# Side-chain swaps in a minibinder for ribosome-binding factor A

The surface covered by this 89-residue minibinder centres on a helix near the C-terminus of ribosome-binding factor A from Gammaproteobacteria, where a hydrophobic strip runs between charged side chains.

Target sequence: MREFKRTDRVADQLQQELAVLIQREIKDPRLGMVTVSSVKVSRDLGYADIYITLLGENDAARIDENLKVLRHARGFLRSQIANRIKLRHVPELRFHYDESVVRGQRLSSLIDEAVADDRRRHEDDDEDEVR

Starting binder: SIAATILERMDFDYFEGYREGPEELREQASPAMEVQPRIYKAARRLLEDPGDEEARAELFRLLLELKRMMERMAATAERLERERRREAQ

Co-folded model of the target and the binder:
Amino acid sequence: MREFKRTDRVADQLQQELAVLIQREIKDPRLGMVTVSSVKVSRDLGYADIYITLLGENDAARIDENLKVLRHARGFLRSQIANRIKLRHVPELRFHYDESVVRGQRLSSLIDEAVADDRRRHEDDDEDEVR
Amino acid sequence: SIAATILERMDFDYFEGYREGPEELREQASPAMEVQPRIYKAARRLLEDPGDEEARAELFRLLLELKRMMERMAATAERLERERRREAQ
């Protein structure tokens, strides 16, 4: 696990190039502010899992619409990647929505709630101890 | 109880997603991954003994430490995104 493989280097390159390509080369008004959060490449370099987020509103229909645009552009994106990265075989692109932003917000909110509750409980514990 | 809420709702796998990310974020996530099991342990102690002030103090110290790590990681992610956008121009 600690030894970096060619897949890790390819994943980093794909993340960087896909961020540029999606932002600059896909001319579709349905596409929102897409960010490539992470890329995972299979061991045989046959496919790459591309995780995206959307800035702003993220209902399921909006997310699905953006994923459909990206999936329709897969051939174009692979062609552009072939011109920008020296690879023997460009992985097949599979697009997914990355829930990590929402998960991080939930974790942060939980911590804030816990700290606030502890402050109230300390006050209540002093009073309730008599019971 | 706060201990029960932590054990039920905390996303103990959140930082696993950073194993495949940019190296700087991976390095920042590693210590956060070490703190989460300690949070779990302290919360379980407090759930079993609500009067255990040592467990309570440890839990909240660790929660605040984790929050600071998350803030640092968010700032790093924001910086990396800005750098990526500038290079795309």

Every structure and binding verdict here comes from computation, with no experiment behind it. Each step is compared with the incumbent, the best design so far, and its swaps carry forward only if it improves on that design.

## 1. R to H at position 56, L to H at position 66

On the binder's fourth helix, R56 forms a salt bridge with target D118, close to target R121, while L66 rests on target I111. Do two histidines favour or disfavour binding?

They are predicted to disfavour it, and no reliable pose emerges. Histidine, mostly neutral yet polar, probably replaces neither a charge nor a hydrophobic contact well, though either swap could be responsible.

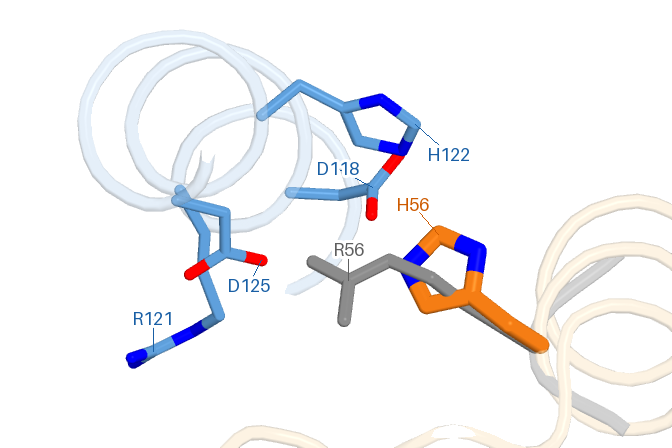
R to H at position 56 is overlaid on the earlier pose, with the old side chain grey, the new one orange and target D118, R121, H122 and D125 blue. Throughout, dashed lines are the polar contacts of just the one model drawn; the discussion ignores those that don't recur across predictions.

## 2. E to P at position 81

Binder E81, further along the fourth helix, only grazes target T35. Should proline go into the affinity-maturation round?

It is optional, as predicted binding seems unaffected. P81 finds no lasting partner, while binder R9 gains a salt bridge to target E113. Proline usually strains a helix, and the contacts do not explain why it is tolerated here.

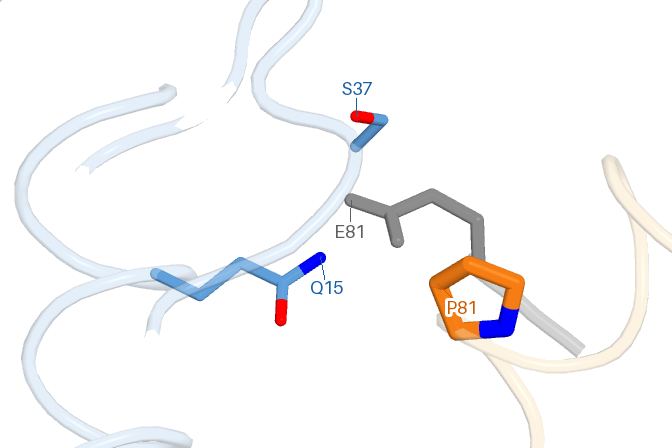
E to P at position 81 appears in the new pose near target Q15 and S37.

## 3. E to D at position 20, A to Y at position 88

The binder's loop residue E20 brushes target K40, and its A88, ending the fourth helix, brushes target V20. Would these swaps help or hurt?

Neither, really, in the model. D20 holds no steady contact, while Y88 reaches target K27. The effects may be small or may cancel.

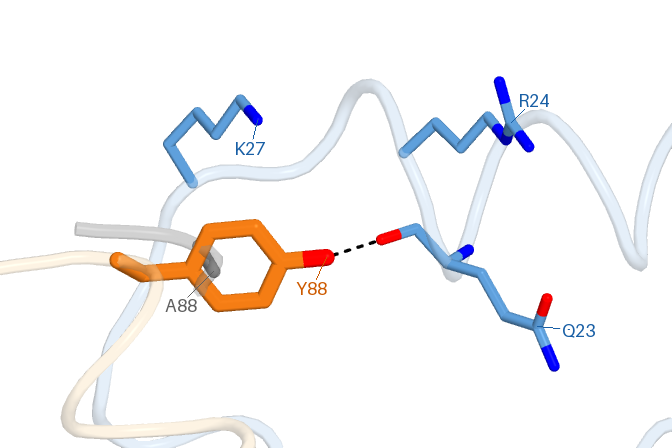
A to Y at position 88 appears in the new pose with target Q23, R24 and K27.

## 4. R to Q at position 84

Binder R84, on the fourth helix, has no consistent partner. Does glutamine favour or disfavour binding?

It favours predicted binding and enters the incumbent. Q84 lies against target A19 and hydrogen-bonds to the backbone of target V36. Binder E81, R85 and Q89 also engage target T35, M33 and R24, respectively. An amide suits an exposed strand backbone and probably anchors this end of the helix.

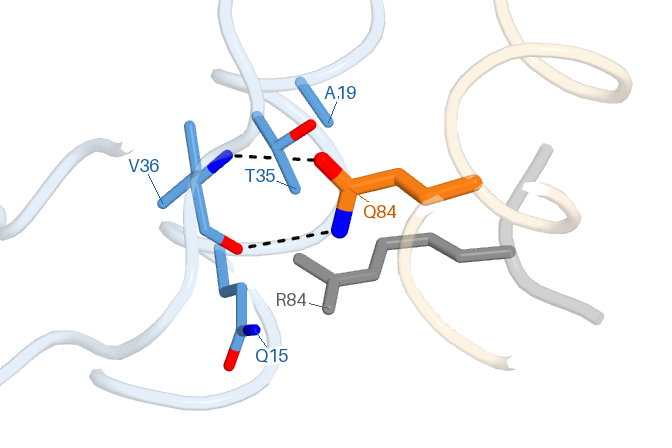
R to Q at position 84 is shown with target Q15, A19, T35 and V36.

## 5. L to K at position 66

In the incumbent, L66 only skims target I111. Should lysine go forward?

No; it is predicted to undermine binding severely, and the complex cannot be modelled with confidence. Such a light contact hardly explains the loss. Leucine may instead support the binder's own helical packing, where a charge would be costly.

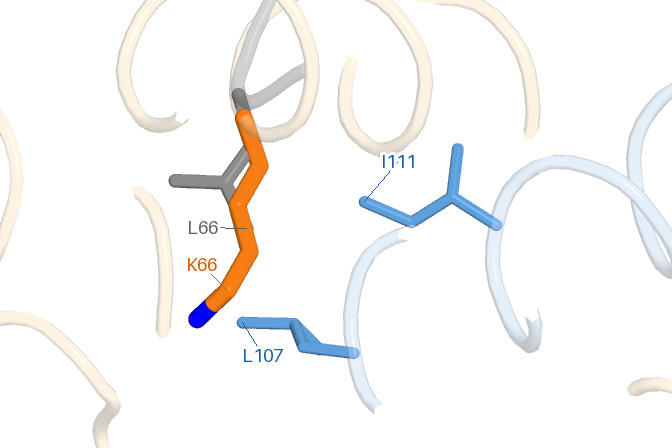
L to K at position 66 is overlaid on the earlier pose beside target L107 and I111.

## 6. Q to A at position 84

Binder Q84 touches target A19 and bonds to the backbone of target V36. Would alanine help or hurt?

It is expected to hurt. A84 keeps no stable contact, and binder Q89 loses its backbone hydrogen bond to target R24. A methyl group cannot do an amide's job, so the earlier gain apparently involves more than removing arginine.

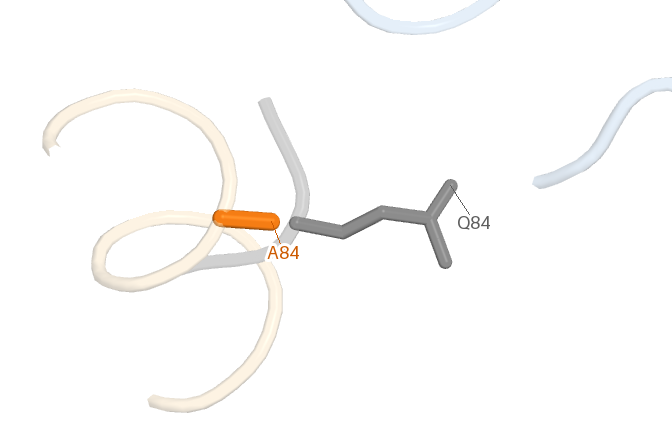
Q to A at position 84 appears in the new pose, with no target residue close enough to draw.

## 7. E to F at position 20, F to I at position 60

Binder E20 now leans on target K40, and binder F60, on the fourth helix, covers target A114 and D118. Does this pair favour or disfavour binding?

It favours binding in the model, and both swaps are kept. F20 stays against target K40, while I60 meets target V115. Binder I2 gains target V115 and D118, although binder I6, M10 and F15 lose contacts with the target's leucines. The ring may suit lysine's hydrocarbon stem, and isoleucine may fit the strip better, but this step cannot separate them.

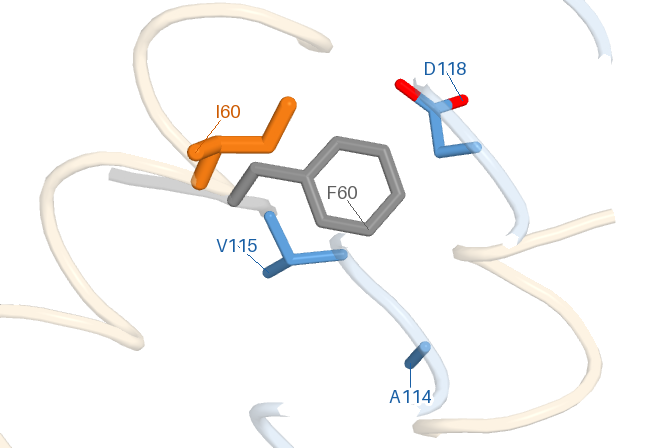
F to I at position 60 is shown with target A114, V115 and D118.

## 8. I to E at position 2, E to K at position 81

I2, on the binder's first helix, sits against target A114, V115 and D118. Binder E81 touches target T35 and hydrogen-bonds to target T53. Should these swaps advance?

No; predicted binding falls sharply and the pose shifts. E2 retains target A114 but brings a negative charge near target D118, while K81 has no steady partner. Binder R56 loses its bonds to target D118 and H122. Repulsion is a plausible cause, though the lost contacts at position 81 may also matter.

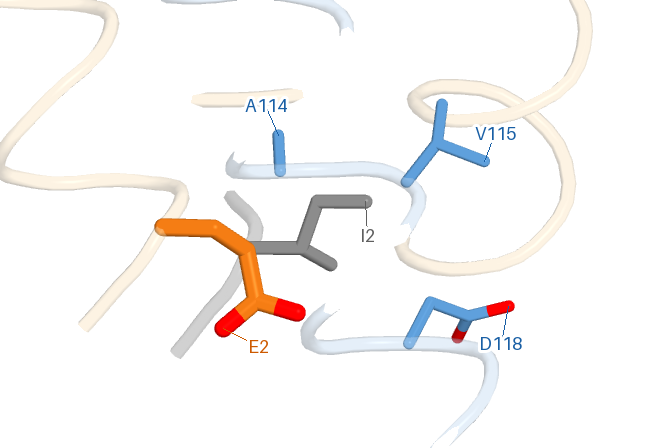
I to E at position 2 is shown with target A114, V115 and D118.

## 9. R to K at position 9, L to F at position 64

The binder's first-helix R9 lies on target L110, and its fourth-helix L64 just reaches target I111 and R119. Would these swaps help or hurt?

They are predicted to hurt badly. K9 keeps target L110 and F64 meets target V115, but the binder shifts, breaking the salt bridge from its D11 to target R103 and the contacts of its Y14 with target S100 and L107. The bulkier ring may force this movement, although neither swap is tested alone.

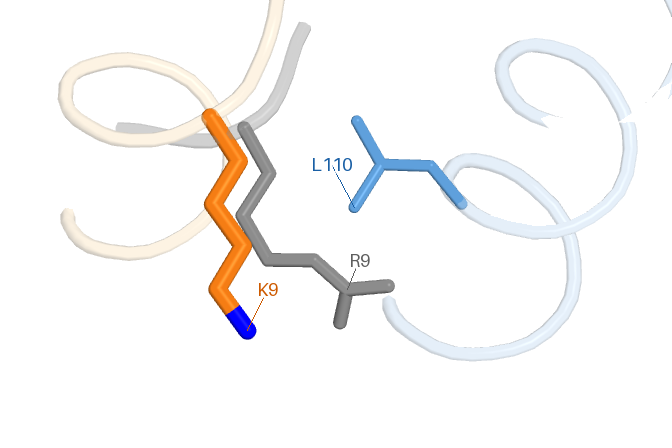
R to K at position 9 appears in the new pose beside target L110.

## 10. E to S at position 81, E to R at position 87

Binder E81 contacts target T35 and T53, while E87, on the same helix, grazes target R24. Do these swaps favour or disfavour binding?

They favour computed binding, and both join the incumbent. S81 hydrogen-bonds to target T35, R87 makes a backbone hydrogen bond to target R24, and binder R9 pairs with target E113. A small hydroxyl plausibly suits threonine, but the gain belongs to the pair, and a backbone bond says little about arginine's charge.

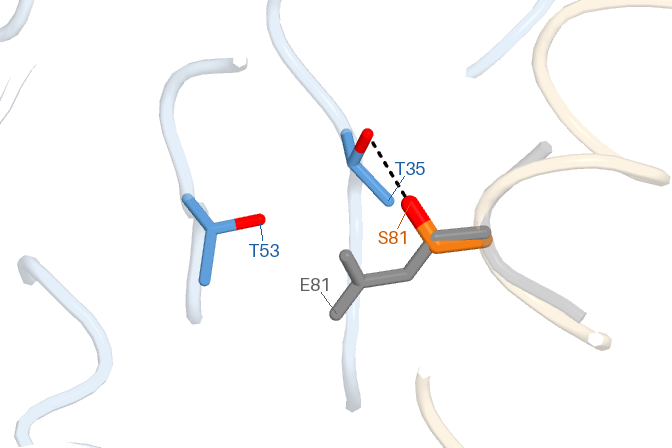
E to S at position 81 is shown with target T35 and T53.

## 11. Q to V at position 84

Binder Q84 nestles against target A19 and V36, bonding to the latter's backbone. Should valine go into the maturation round?

No; modelled binding is far weaker. V84 merely brushes target A19, and binder R85, R87 and A88 lose contacts with target L55, R24 and Q23, respectively. Valine is short, branched and has no side-chain hydrogen-bonding group, so it probably leaves this segment unanchored.

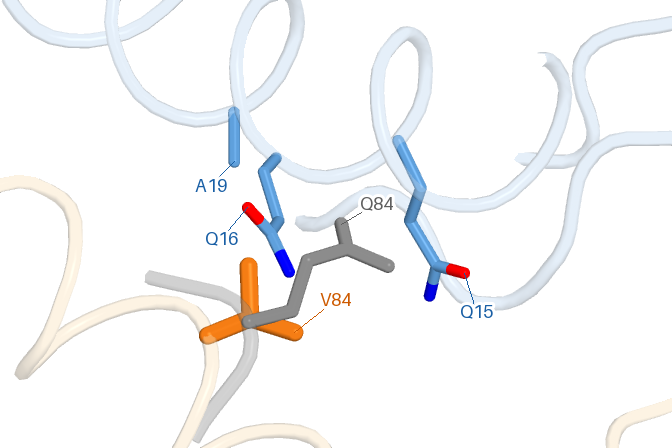
Q to V at position 84 appears in the new pose with target Q15, Q16 and A19.

## 12. R to Y at position 9

Binder R9 rests on target L110 and forms a salt bridge with target E113. Would tyrosine help or hurt?

The prediction is that it hurts. Y9 preserves the leucine contact but cannot supply the salt bridge, and binder Y14, R56 and S81 lose hydrogen bonds. The ring may unsettle the wider interface, so charge need not be the whole explanation.

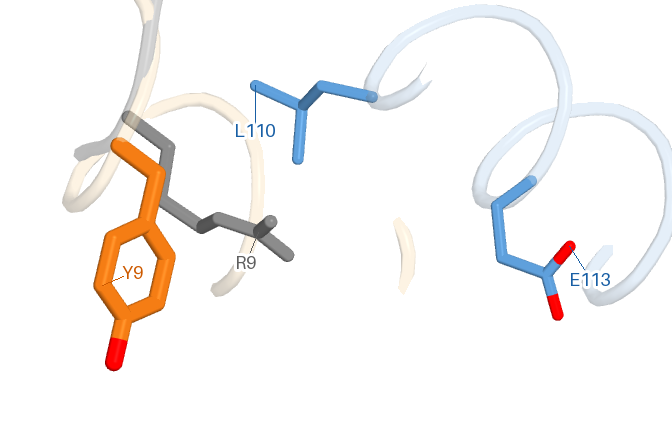
R to Y at position 9 is shown with target L110 and E113.

## 13. I to P at position 2, R to K at position 9

Binder I2 covers target A114, V115 and D118, while binder R9 engages target L110 and E113. Does this pair favour or disfavour binding?

It does neither in the model, so the incumbent stays. P2 moves to target D117, and K9 keeps target L110 without the salt bridge. New packing by binder I6, F15 and I60 may offset the losses. Tolerance of lysine here points towards F64 as the trouble in step 9, though the backgrounds differ.

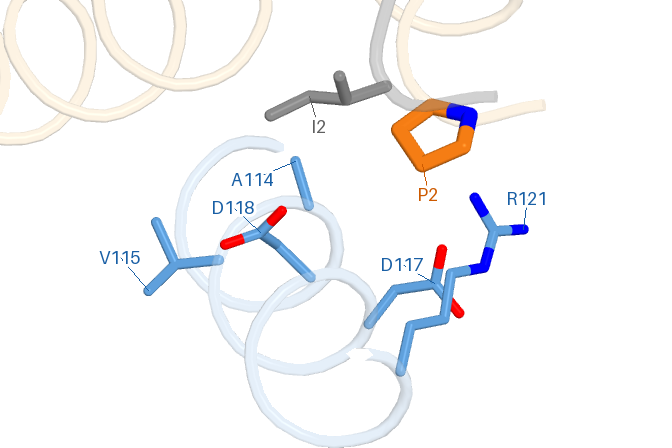
I to P at position 2 is shown with target A114, V115, D117, D118 and R121.

## 14. K to F at position 67

Binder K67, on the fourth helix, lies against target D112 and forms a salt bridge with it. Should phenylalanine go forward?

No; it is expected to weaken binding greatly, and no trustworthy pose results. The likely reason is that a rigid, nonpolar ring crowds the aspartate while depriving it of its countercharge.

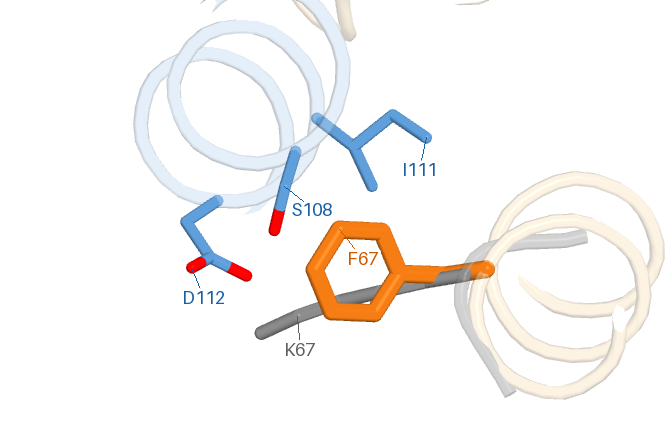
K to F at position 67 is overlaid on the earlier pose near target S108, I111 and D112.

## 15. I to V at position 60

Binder I60 touches target V115. Would valine help or hurt?

Neither, really; predicted binding is similar, and isoleucine stays. V60 keeps the same partner, and binder D13 gains a backbone hydrogen bond to target R103. Either branched hydrophobic side chain seems sufficient.

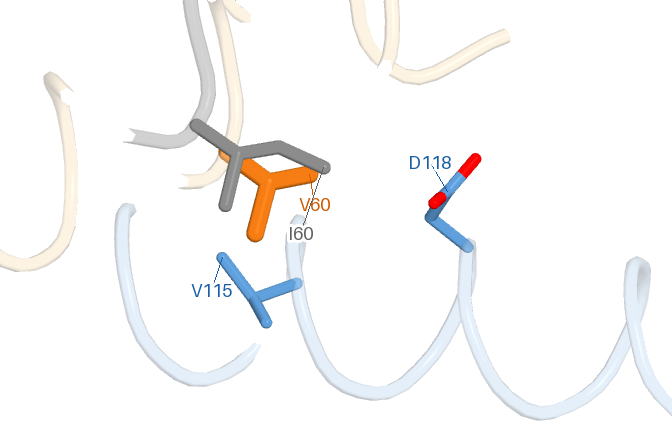
I to V at position 60 is shown with target V115 and D118.

## 16. D to I at position 13

D13, on the binder's second helix, makes glancing contact with target R103. Does isoleucine favour or disfavour binding?

It is predicted to do neither and is not kept. I13 lies across target R103 and L107, and binder E16 and G17 gain contacts. However, binder D11 loses its salt bridge to target R103, and binder Y14 leaves target S100. Gains and losses probably balance.

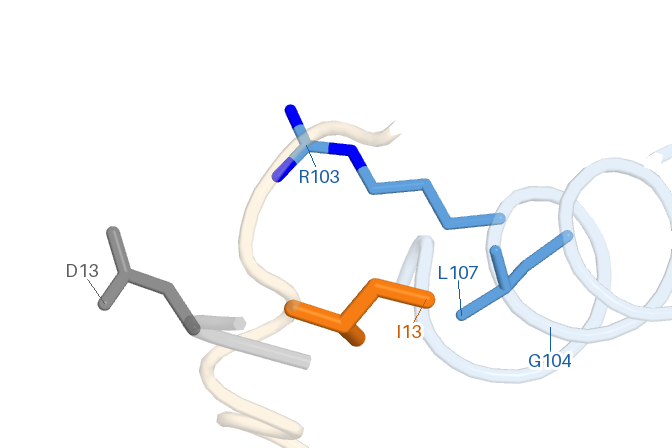
D to I at position 13 is shown with target R103, G104 and L107.

## 17. F to Y at position 15, E to T at position 53

The binder's second-helix F15 skims target L107, and its fourth-helix E53 skims target H122. Should these swaps advance?

They are optional; computed binding seems unaffected, and the incumbent stands. Neither new residue holds a target contact, which fits a peripheral role. Nearby, binder Y18 replaces Y14 against target S100.

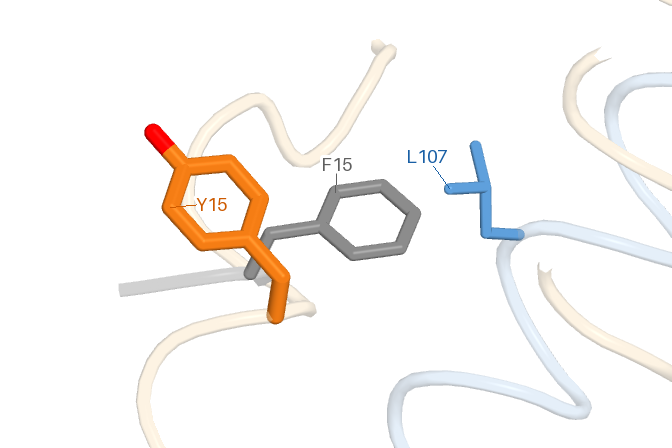
F to Y at position 15 is shown beside target L107.

## 18. F to D at position 20

Binder F20 lies against target K40. Would aspartate help or hurt?

It hurts in the model, even though D20 keeps that contact and adds a salt bridge. Binder S81 and R87 lose their hydrogen bonds to target T35 and R24. An exposed ion pair competes with water and may be worth less than the surface a ring buries.

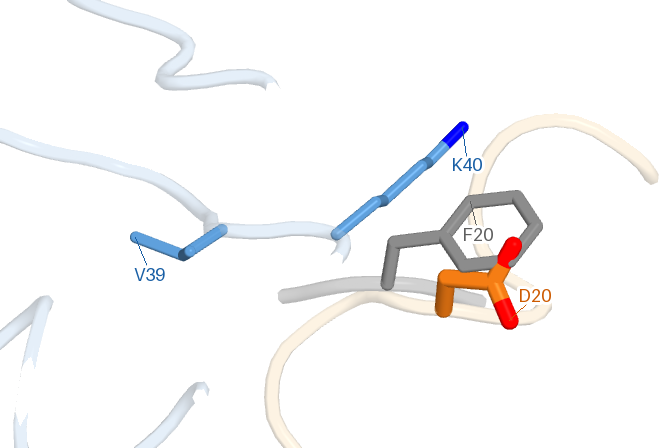
F to D at position 20 is shown with target V39 and K40.

## 19. G to Q at position 17

G17, on the binder's second helix, has no regular target contact. Does glutamine favour or disfavour binding?

It favours predicted binding and is kept. Q17 reaches target S100, and binder D13 gains a backbone hydrogen bond to target R103. That bond also appears in neutral steps, so the likelier benefits are the added packing and a helix steadied by replacing flexible glycine.

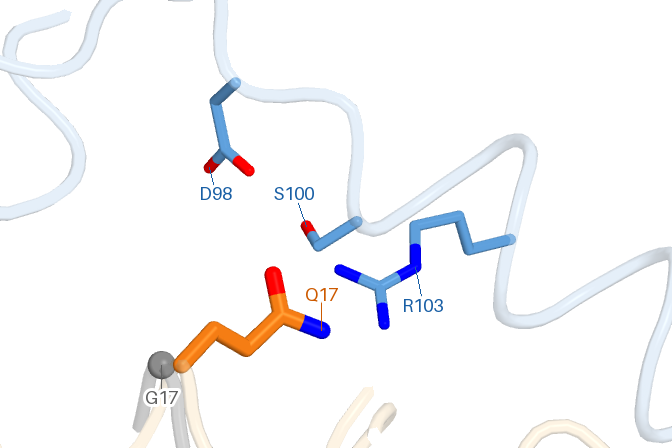
G to Q at position 17 is shown with target D98, S100 and R103.

## What this target wants from a binder

The best design is the incumbent after step 19. It carries Q17, F20, I60, S81, Q84 and R87, has a confidently modelled interface and is predicted to bind far better than the start.

Final binder: SIAATILERMDFDYFEQYRFGPEELREQASPAMEVQPRIYKAARRLLEDPGDEEARAELIRLLLELKRMMERMAATAERLSREQRRRAQ

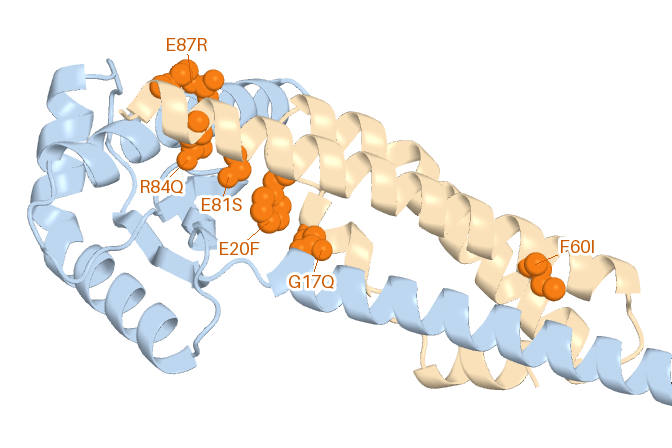
The whole final complex shows the target in pale blue and the binder in pale orange, with side chains that differ from the start as orange spheres.

Along the target's helical strip of L107, I111, A114 and V115, the predictions favour hydrophobic side chains at binder positions 2, 10, 60, 63 and 70, with isoleucine or valine at 60 and Y14 covering one end. Complementary charges border the strip: binder R9, D11, R56 and K67 pair with target E113, R103, D118 and D112, respectively. K67 looks especially important, whereas the first two bridges can each be traded for other contacts.

Around the target's strands, the predictions favour glutamine at binder position 84 to bond with the backbone of target V36, and phenylalanine over aspartate at 20 against target S38, K40 and Y51. Binder S81 and R87 are supported only as a pair. Glutamine at 17 adds packing against target S100.

The predictions argue against arginine, alanine or valine at 84, lysine in place of leucine at 66, tyrosine at 9 and phenylalanine at 67. An acid at 2 and a bulky ring at 64 are also suspect, though each is seen only alongside another swap.